Interviewer: How does a nanobody grip a site where exposed hydrocarbon lies among charged side chains, and a helix runs into a strand with backbone groups to satisfy? That is the problem posed by this BolA family transcriptional regulator from unclassified Gammaproteobacteria.

The target sequence is: MNDGDLIRERLLQAFAPTYLQVIDESEQHIGHAGYQGGGKHFAIMIASEAFKDLDRVSIHRKIYAVLSDRMPHAIHALRITVIKD

The starting nanobody is: QVQLVESGGGVVQTGDSLMLSCTVSGHTFSVFLMGWFRQTPRKQREFVAAIYISVGVPIYGNSVKGRFTVSRDNAKNMVYLRMNSLKPEDTAVYFCAVKTSRDVYVKNPGEYDYWGQGTQVTVSS

This is the structural model for those sequences.
Amino acid sequence: MNDGDLIRERLLQAFAPTYLQVIDESEQHIGHAGYQGGGKHFAIMIASEAFKDLDRVSIHRKIYAVLSDRMPHAIHALRITVIKD
Amino acid sequence: QVQLVESGGGVVQTGDSLMLSCTVSGHTFSVFLMGWFRQTPRKQREFVAAIYISVGVPIYGNSVKGRFTVSRDNAKNMVYLRMNSLKPEDTAVYFCAVKTSRDVYVKNPGEYDYWGQGTQVTVSS
Repeated sequence: MNDGDLIRERLLQAFAPTYLQVIDESEQHIGHAGYQGGGKHFAIMIASEAFKDLDRVSIHRKIYAVLSDRMPHAIHALRITVIKD
Repeated sequence: QVQLVESGGGVVQTGDSLMLSCTVSGHTFSVFLMGWFRQTPRKQREFVAAIYISVGVPIYGNSVKGRFTVSRDNAKNMVYLRMNSLKPEDTAVYFCAVKTSRDVYVKNPGEYDYWGQGTQVTVSS
């Protein structure tokens, strides 16, 4: 199971999203200043009823908490876009 | 490469329960999301419920939340829709549908790749 698949499965389990995309953006950051090691960059676009009445900071914290054991070694950076569904 | 057959439809009374089944065959390993939709004459297909096959996590439409339960049995390649507290407005043709791609827009019927032929559910008042 690759890291993108693991991220997807965890987000499915945690939030039952009505919209979800997980995109590996790691090739876009090869050679980028400040980038170290083999950790990957992912973009997440997500909508969920679990985010109802939560602000963006709270939503981001919940998503990071679901993935925290994989950071920073496997997942170096997350770009999170919360979609209004 | 995925085939779907619904069963379990019929005529019932208001307040009754009914369970629909969807048998999934063919390239079942590619099934990511399974949805139930329903349609009445002259209306677009309405989202009823869905389940992510790998994790067994359900999503429900607002009109059926609390009354319907979607579940799966991966060993049998079957997905179920248990419908409780049925109302006349639940009368429709019910379709199961499969999505194999991982880009998810659960409630949009246009996102689903394979469809069954449908099973009629009629709820008498």

Designer: Nothing here is measured: structures are predicted, and a model's interface score decides each effect. Numbering is sequential along each chain, with no antibody scheme. Mutations are always in the binder, the residues they touch belong to the target, and the parent is the best design so far.

Interviewer: Take aspartate in place of Ser54, alanine in place of Val57 and phenylalanine in place of Tyr105. What do the old residues touch?

Designer: In CDR2, Ser54 grazes the target's Glu9 and Val57 rests on Gln13 and Ala16; in CDR3, Tyr105 lies against Tyr19. The candidate is computed to be strongly unfavorable, with no reliable pose. Aspartate may repel Glu9, while alanine offers less packing surface.

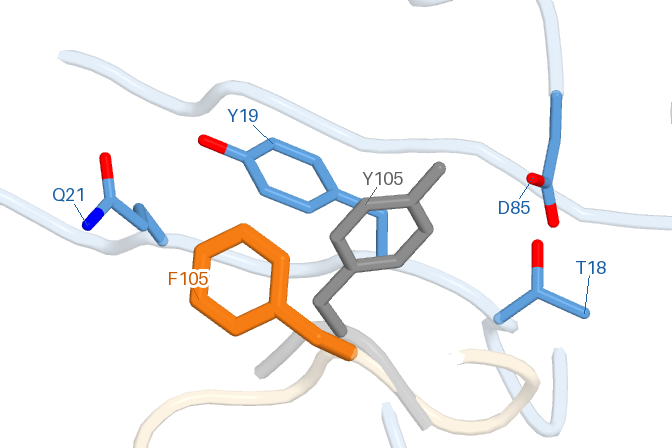
Phenylalanine in place of Tyr105 near target Thr18, Tyr19, Gln21 and Asp85, with the old side chain gray, the new orange and target residues blue. These views use one predicted model apiece and draw its polar contacts as dashes; some don't hold up in repeat predictions, and the text doesn't count them.

Interviewer: What about glycine in place of Tyr52, and leucine in place of both Val55 and Tyr105?

Designer: Tyr52 and Val55 cover the target's Leu12, Tyr52 hydrogen-bonds to Pro17's backbone, and Tyr105 meets Tyr19. This comes out behind in the prediction. The binder shifts: Leu55 reaches Leu6 and Arg10, while contacts with Ala16 and Thr18 disappear. Losing the Tyr52 ring plausibly unmoors CDR2.

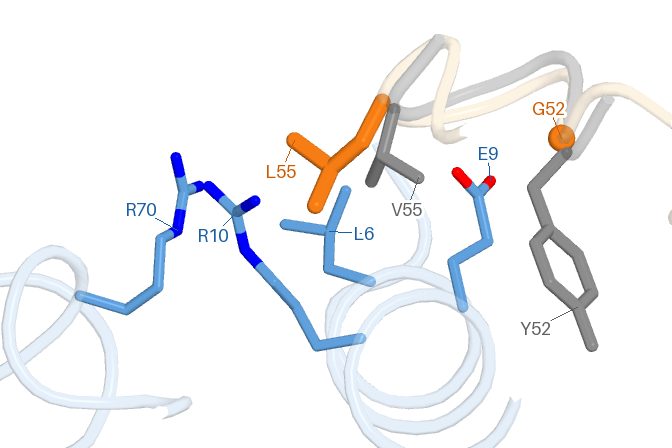
Leucine in place of Val55 and glycine in place of Tyr52, overlaid near target Leu6, Glu9 and Arg10.

Interviewer: And proline in place of Tyr52, arginine in place of Ser54 and lysine in place of Arg102?

Designer: Tyr52 holds Leu12 and Pro17, and Ser54 skims Glu9. CDR3's Arg102 forms a salt bridge with the target's Asp5 and leans on Arg8 despite their like charges. The set is predicted to be harmless, roughly a tie, so the parent stays. Pro52 still covers Leu12, Lys102 keeps Asp5, and Arg54 pairs with Glu9, perhaps offsetting the lost Pro17 bond.

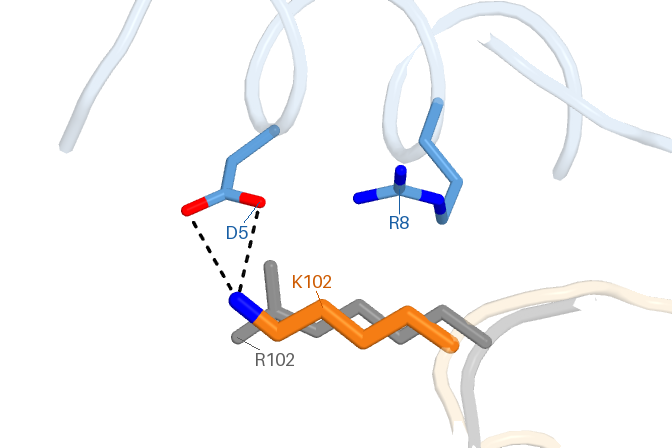
Lysine in place of Arg102, beside target Asp5 and Arg8.

Interviewer: Suppose we have isoleucine in place of Val57, proline in place of Val104 and arginine in place of Lys107?

Designer: Val57 contacts Gln13 and Ala16, Val104 bonds backbone to backbone with the target's Leu20, and Lys107 pairs with Glu49. By the model, this is much less likely to bind, and no placement is convincing. Proline lacks an amide hydrogen and may distort CDR3 along the strand.

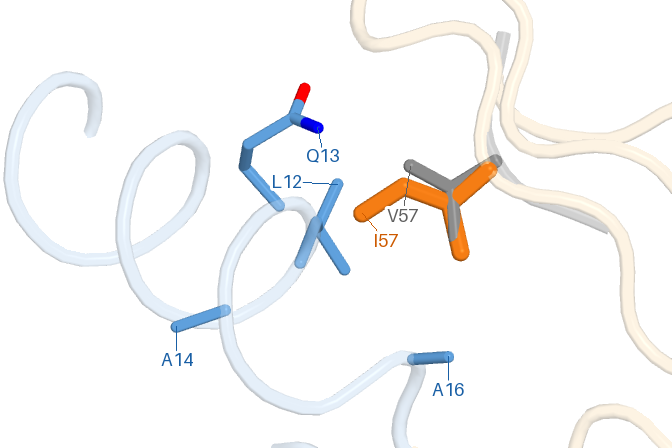
Isoleucine in place of Val57, near target Leu12, Gln13 and Ala16.

Interviewer: How about glycine in place of Phe32, isoleucine in place of Tyr52 and glutamine in place of Lys107?

Designer: Phe32, in CDR1, joins Tyr52 over the target's Leu12 and also touches Arg8; Lys107 reaches Glu49. The result is far inferior by the score, without a trustworthy pose. Removing two rings and a salt bridge together probably costs too much.

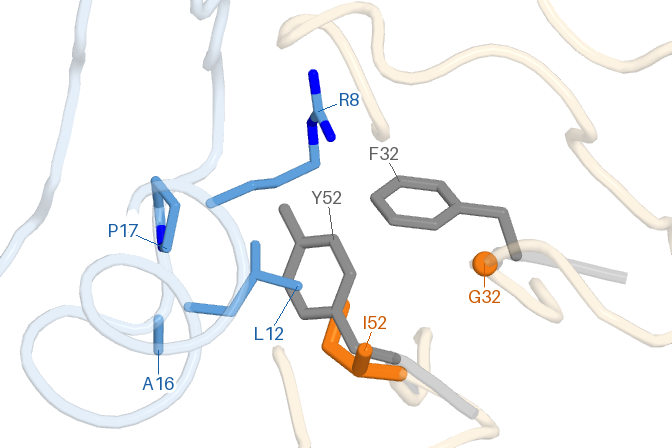
Isoleucine in place of Tyr52 and glycine in place of Phe32, near target Arg8, Leu12 and Pro17.

Interviewer: What does asparagine in place of Tyr105 do alone?

Designer: The tyrosine sits against the target's Tyr19. The mutation is predicted to be helpful, and this becomes the parent. Asn105 also packs against Tyr19, so that contact needs no ring, but the contacts leave the gain unexplained.

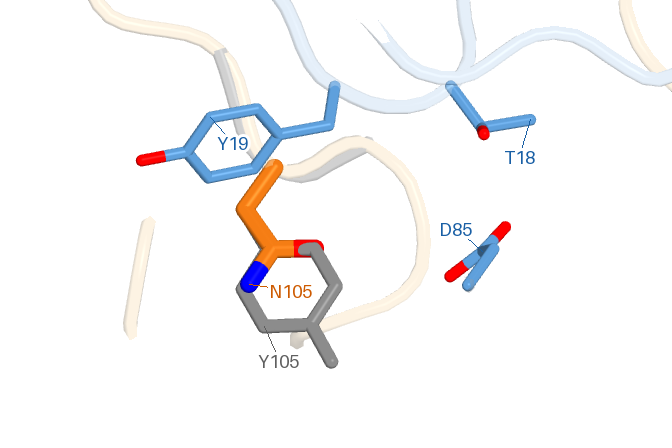
Asparagine in place of Tyr105, near target Thr18, Tyr19 and Asp85.

Interviewer: Now consider tyrosine in place of both Phe32 and Ser54, with leucine in place of Val55.

Designer: Phe32 spans the target's Arg8 and Leu12, Ser54 brushes Glu9, and Val55 covers Leu12. The combination is computed to be unfavorable. Tyr32 keeps only Leu12, Tyr54 finds no steady partner, Leu55 moves to Gln13, and Arg102 trades Asp5 for Glu9. Added bulk in CDR2 may displace the loops.

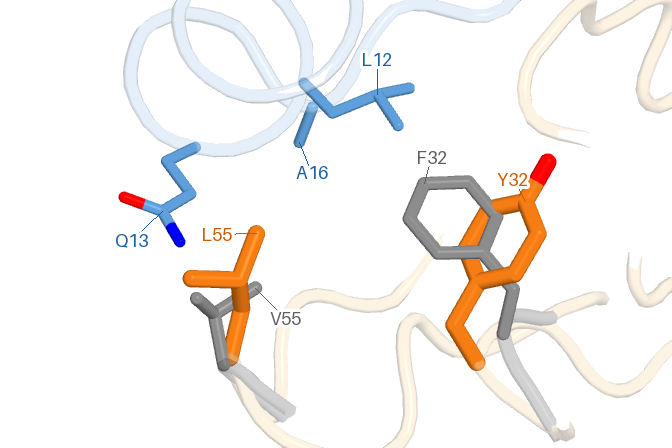
Leucine in place of Val55 and tyrosine in place of Phe32, overlaid near target Leu12, Gln13 and Ala16.

Interviewer: And histidine in place of Ser54, leucine in place of Val55 and glutamate in place of Arg102?

Designer: The old residues meet the target's helix at Glu9, Leu12, and Asp5 with Arg8, respectively. The candidate falls far behind in the prediction and has no dependable pose. Glutamate could turn attraction to Asp5 into repulsion, though Leu55 is again a suspect.

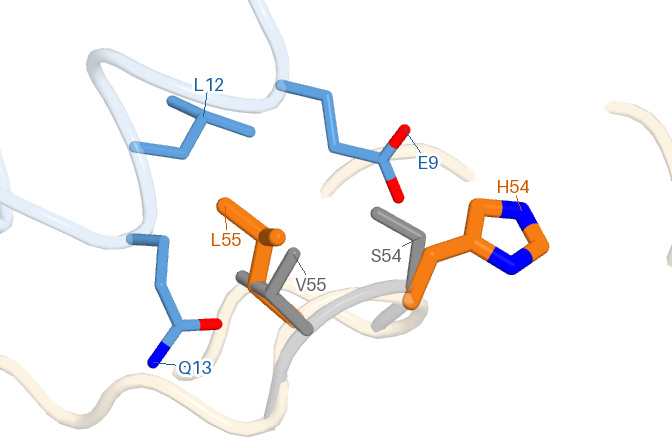
Leucine in place of Val55 and histidine in place of Ser54, near target Glu9, Leu12 and Gln13.

Interviewer: What of lysine in place of Arg102, tyrosine in place of Asn105 and proline in place of Lys107?

Designer: Arg102 engages the target's Asp5 and Arg8, Asn105 touches Tyr19, and Lys107 only skims Thr18 and Glu49 in this parent. The outcome is inferior by the score. Lys102 preserves its contacts and Tyr105 adds Thr18, but Pro107 has no charge for Glu49 and may constrain the loop.

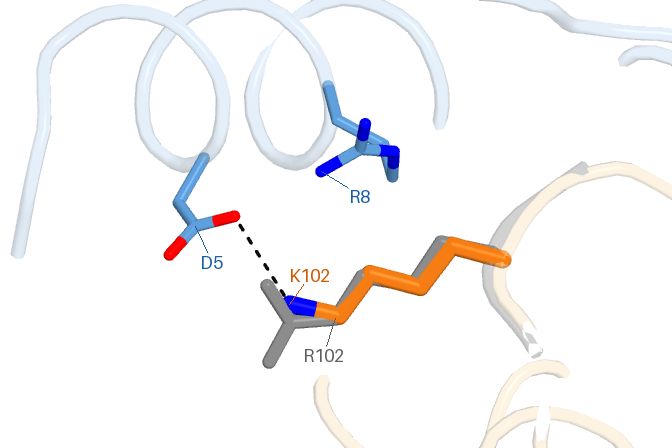
Lysine in place of Arg102, with target Asp5 and Arg8.

Interviewer: Then lysine in place of Arg102, proline in place of Asn105 and glycine in place of Lys107?

Designer: The starting contacts are the same as before. These mutations are predicted to be very harmful, leaving the pose uncertain. Proline and glycine would flank Val106, possibly disturbing its backbone hydrogen bond with the target's Thr18.

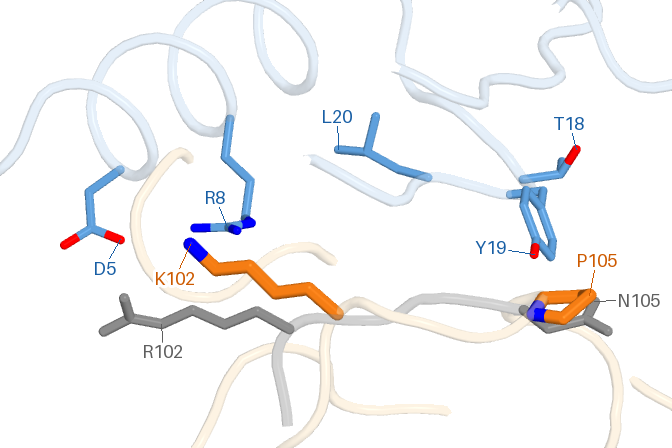
Lysine in place of Arg102 and proline in place of Asn105, near target Asp5, Arg8, Thr18 and Tyr19.

Interviewer: How does serine in place of Phe29 fare, with tyrosine in place of both Phe32 and Asn105?

Designer: Phe29 has no lasting contact, Phe32 covers the target's Arg8 and Leu12, and Asn105 meets Tyr19. This comes out ahead in the prediction and is the new parent. Ser29 stays free, Tyr32 keeps Arg8, Tyr105 keeps Tyr19, and Val55 gains Gln13, while Val104 loses its Leu20 bond. Both tyrosines also appear in losing candidates, so context seems to matter, and no single mutation earns the credit.

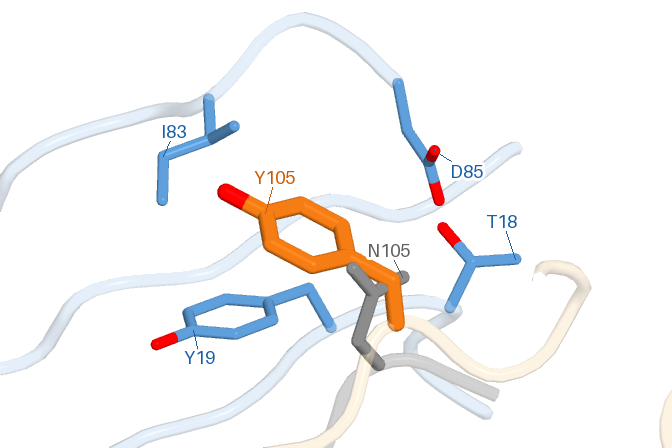
Tyrosine in place of Asn105, near target Thr18, Tyr19, Ile83 and Asp85.

Interviewer: Consider tryptophan in place of Tyr52, serine in place of Val55 and asparagine in place of Arg102.

Designer: Tyr52 holds the target's Leu12 and Pro17, Val55 spans Glu9, Leu12 and Gln13, and Arg102 engages Asp5 and Arg8. Binding is much less likely, by the model, which settles on no firm pose. Tryptophan may crowd the site, while serine gives up hydrocarbon and asparagine gives up charge.

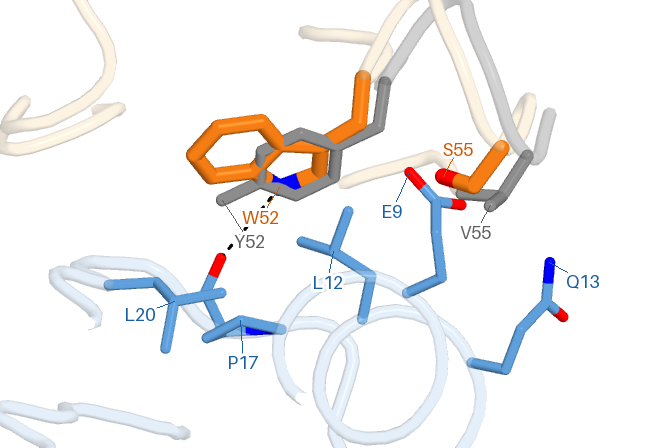
Serine in place of Val55 and tryptophan in place of Tyr52, near target Glu9, Leu12, Gln13 and Pro17.

Interviewer: What about proline in place of Ile59, and phenylalanine in place of both Tyr105 and Val106?

Designer: Ile59 rests on the target's Ala16 and Thr18, Tyr105 on Tyr19, and Val106 packs and bonds with Thr18. The trio is computed to be highly unfavorable, with no credible pose. Two mutations converge on Thr18, so disrupted packing there is plausible.

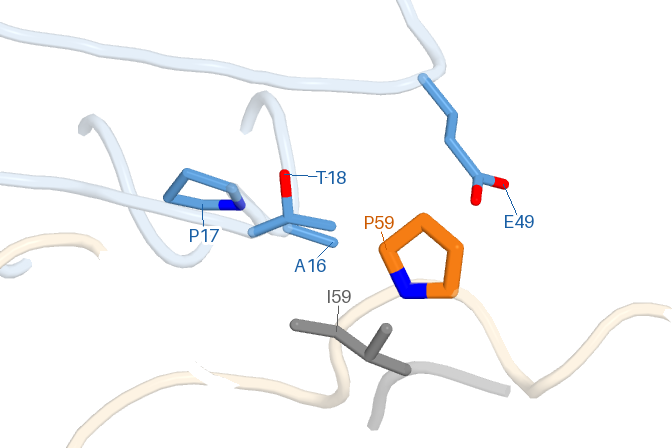
Proline in place of Ile59, near target Ala16, Pro17 and Thr18.

Interviewer: And phenylalanine in place of Tyr32, alanine in place of Ser54 and isoleucine in place of Val55?

Designer: Tyr32 leans on the target's Arg8, Ser54 grazes Glu9, and Val55 fits against Glu9, Leu12 and Gln13. By the score, this is greatly inferior. Phe32 switches to Leu12, Ala54 has no stable contact, and Ile55 hardly reaches the helix. Val104 regains its Leu20 bond, but Lys107 loses Glu49. Even one extra carbon at 55 may spoil the fit.

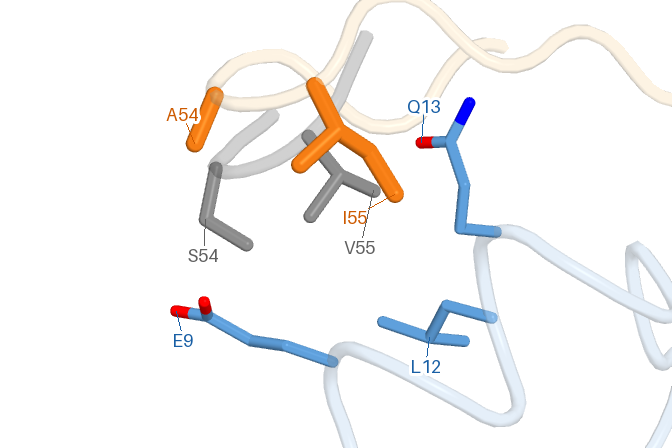
Isoleucine in place of Val55 and alanine in place of Ser54, near target Glu9, Leu12 and Gln13.

Interviewer: Take glycine in place of Tyr52, asparagine in place of Ser54 and isoleucine in place of Val57.

Designer: They replace contacts with the target's Leu12 and Pro17, a light touch on Glu9, and packing on Gln13 and Ala16. The prediction puts this far behind, with no secure pose. Glycine presumably leaves a gap over Leu12, and isoleucine may fit poorly.

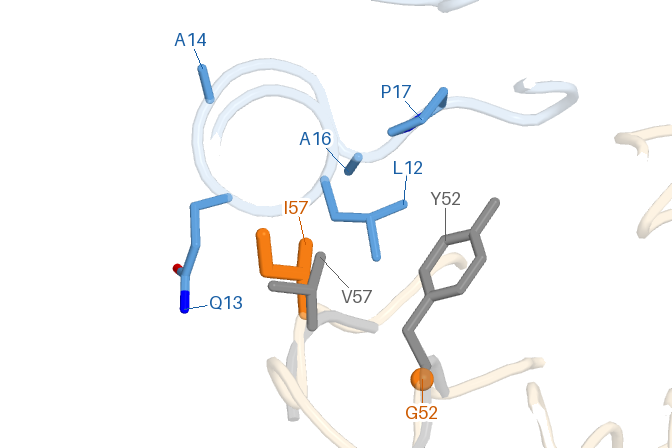
Isoleucine in place of Val57 and glycine in place of Tyr52, near target Leu12, Gln13, Ala16 and Pro17.

Interviewer: What happens with glutamine in place of Lys99, lysine in place of Arg102 and arginine in place of Val104?

Designer: Lys99 has no steady partner, Arg102 engages the target's Asp5 and Arg8, and Val104 now just brushes Thr18 through Leu20. This candidate is more likely to bind, by the model, and becomes the parent. Gln99 remains free, Lys102 keeps Arg8 but lacks the Asp5 bridge, and Arg104 only grazes the strand. Lys107 gains Thr18, while Tyr32 eases off Arg8 and the framework's Lys65 loses Glu49. These contacts do not readily explain the improvement.

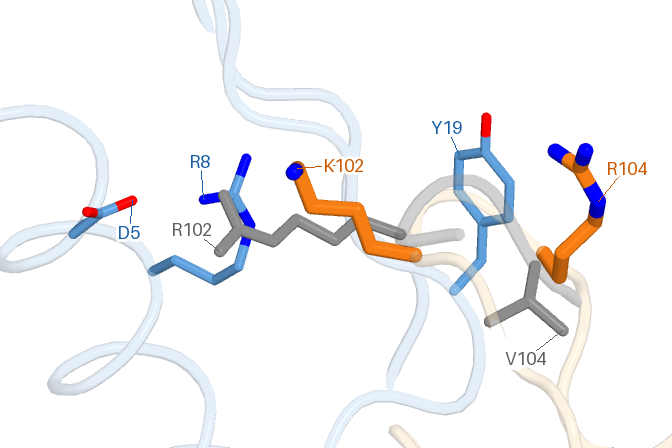
Lysine in place of Arg102 and arginine in place of Val104, near target Asp5, Arg8 and Tyr19.

Interviewer: And tyrosine in place of Val106, by itself?

Designer: Val106 packs against the target's Thr18 and shares a backbone hydrogen bond with it. The mutation is predicted to be severely harmful, and no confident placement remains. Here the responsible position is clear. Valine is compact and suits strand geometry, whereas a ring probably prevents the backbones from meeting.

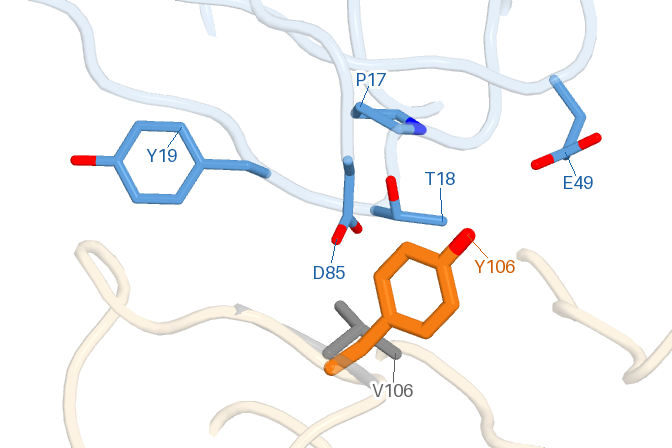
Tyrosine in place of Val106, near target Pro17, Thr18, Tyr19 and Glu49.

Interviewer: How about isoleucine in place of Tyr32, leucine in place of Arg104 and methionine in place of Tyr105?

Designer: Tyr32 skims the target's Arg8 and Leu12, Arg104 skims Thr18 and Tyr19, and Tyr105 lies against Tyr19 and Asp85. The candidate comes out behind in the prediction. Ile32 makes no steady contact, Met105 keeps only Tyr19, Leu104 restores the Leu20 bond, and Lys102 regains Asp5. Those gains may be outweighed as Val55 leaves Leu12 and Gln13 and Lys107 loses Glu49.

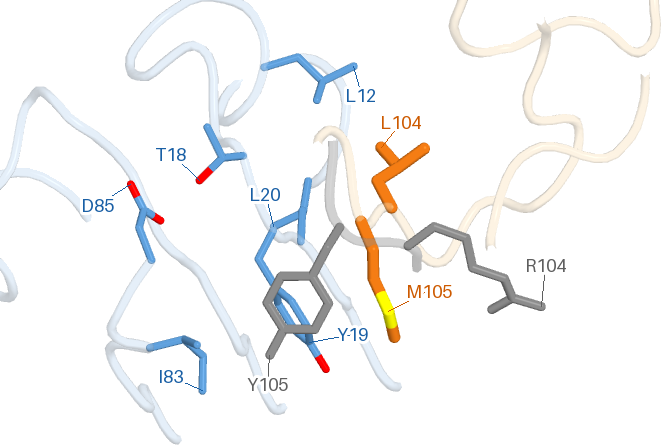
Methionine in place of Tyr105 and leucine in place of Arg104, near target Tyr19, Leu20 and Asp85.

Interviewer: What of leucine in place of Val57, glutamate in place of Lys102 and methionine in place of Val106?

Designer: Val57 touches the target's Leu12, Gln13 and Ala16, Lys102 lies along Arg8, and Val106 holds Thr18. This is computed to be strongly unfavorable, without a reliable pose. Longer side chains may crowd both valine sites, and glutamate could repel Asp5.

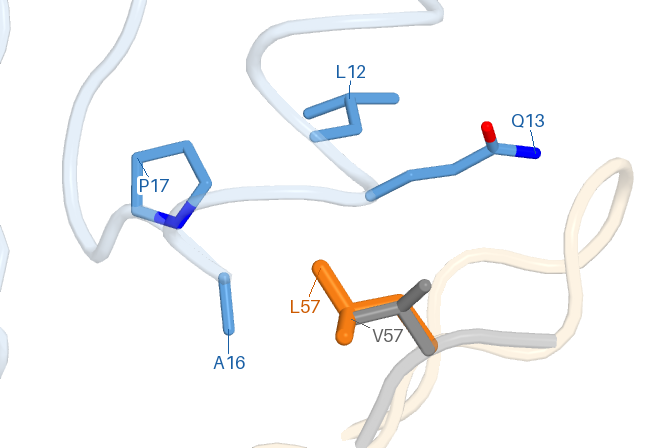
Leucine in place of Val57, near target Leu12, Gln13 and Ala16.

Interviewer: Which design is best overall?

Designer: The current parent, which has a confidently predicted interface and is far superior to the start by the score. It carries Ser29, Tyr32, Gln99, Lys102 and Arg104, with Tyr105 restored.

Its sequence is: QVQLVESGGGVVQTGDSLMLSCTVSGHTSSVYLMGWFRQTPRKQREFVAAIYISVGVPIYGNSVKGRFTVSRDNAKNMVYLRMNSLKPEDTAVYFCAVQTSKDRYVKNPGEYDYWGQGTQVTVSS

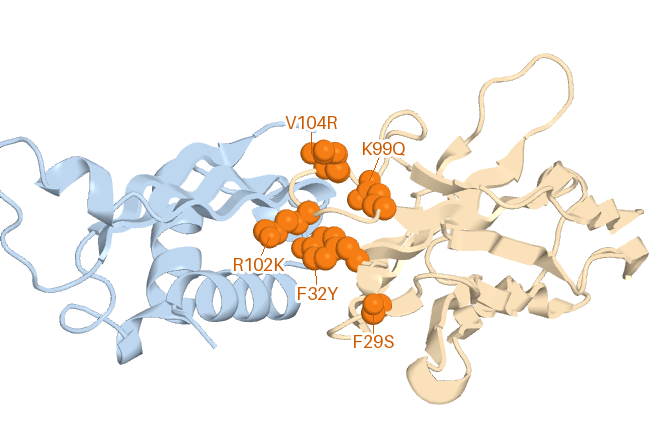
The final complex, with the target pale blue, the binder pale orange and side chains that differ from the start as orange spheres.

Interviewer: So what does this target want from a binder?

Designer: The predictions favor a close fit at both helix and strand. In CDR2, that means Tyr52 covering the target's Leu12 and bonding to Pro17, compact valines at 55 and 57 against the helix, and Ile59 over Ala16 and Thr18. In CDR3, they favor Val106 paired with Thr18, Asp103 against Gln21, and positive side chains at 102, near Asp5 and Arg8, and at 107, near Glu49. Position 105 can meet Tyr19 with tyrosine or asparagine, and the Leu20 backbone bond appears dispensable.

The clearest thing to avoid is a bulky ring at 106. Larger residues at 55 or 57, glycine at 52, glutamate at 102 and proline along CDR3's contact stretch also accompany predicted losses, though always alongside other mutations.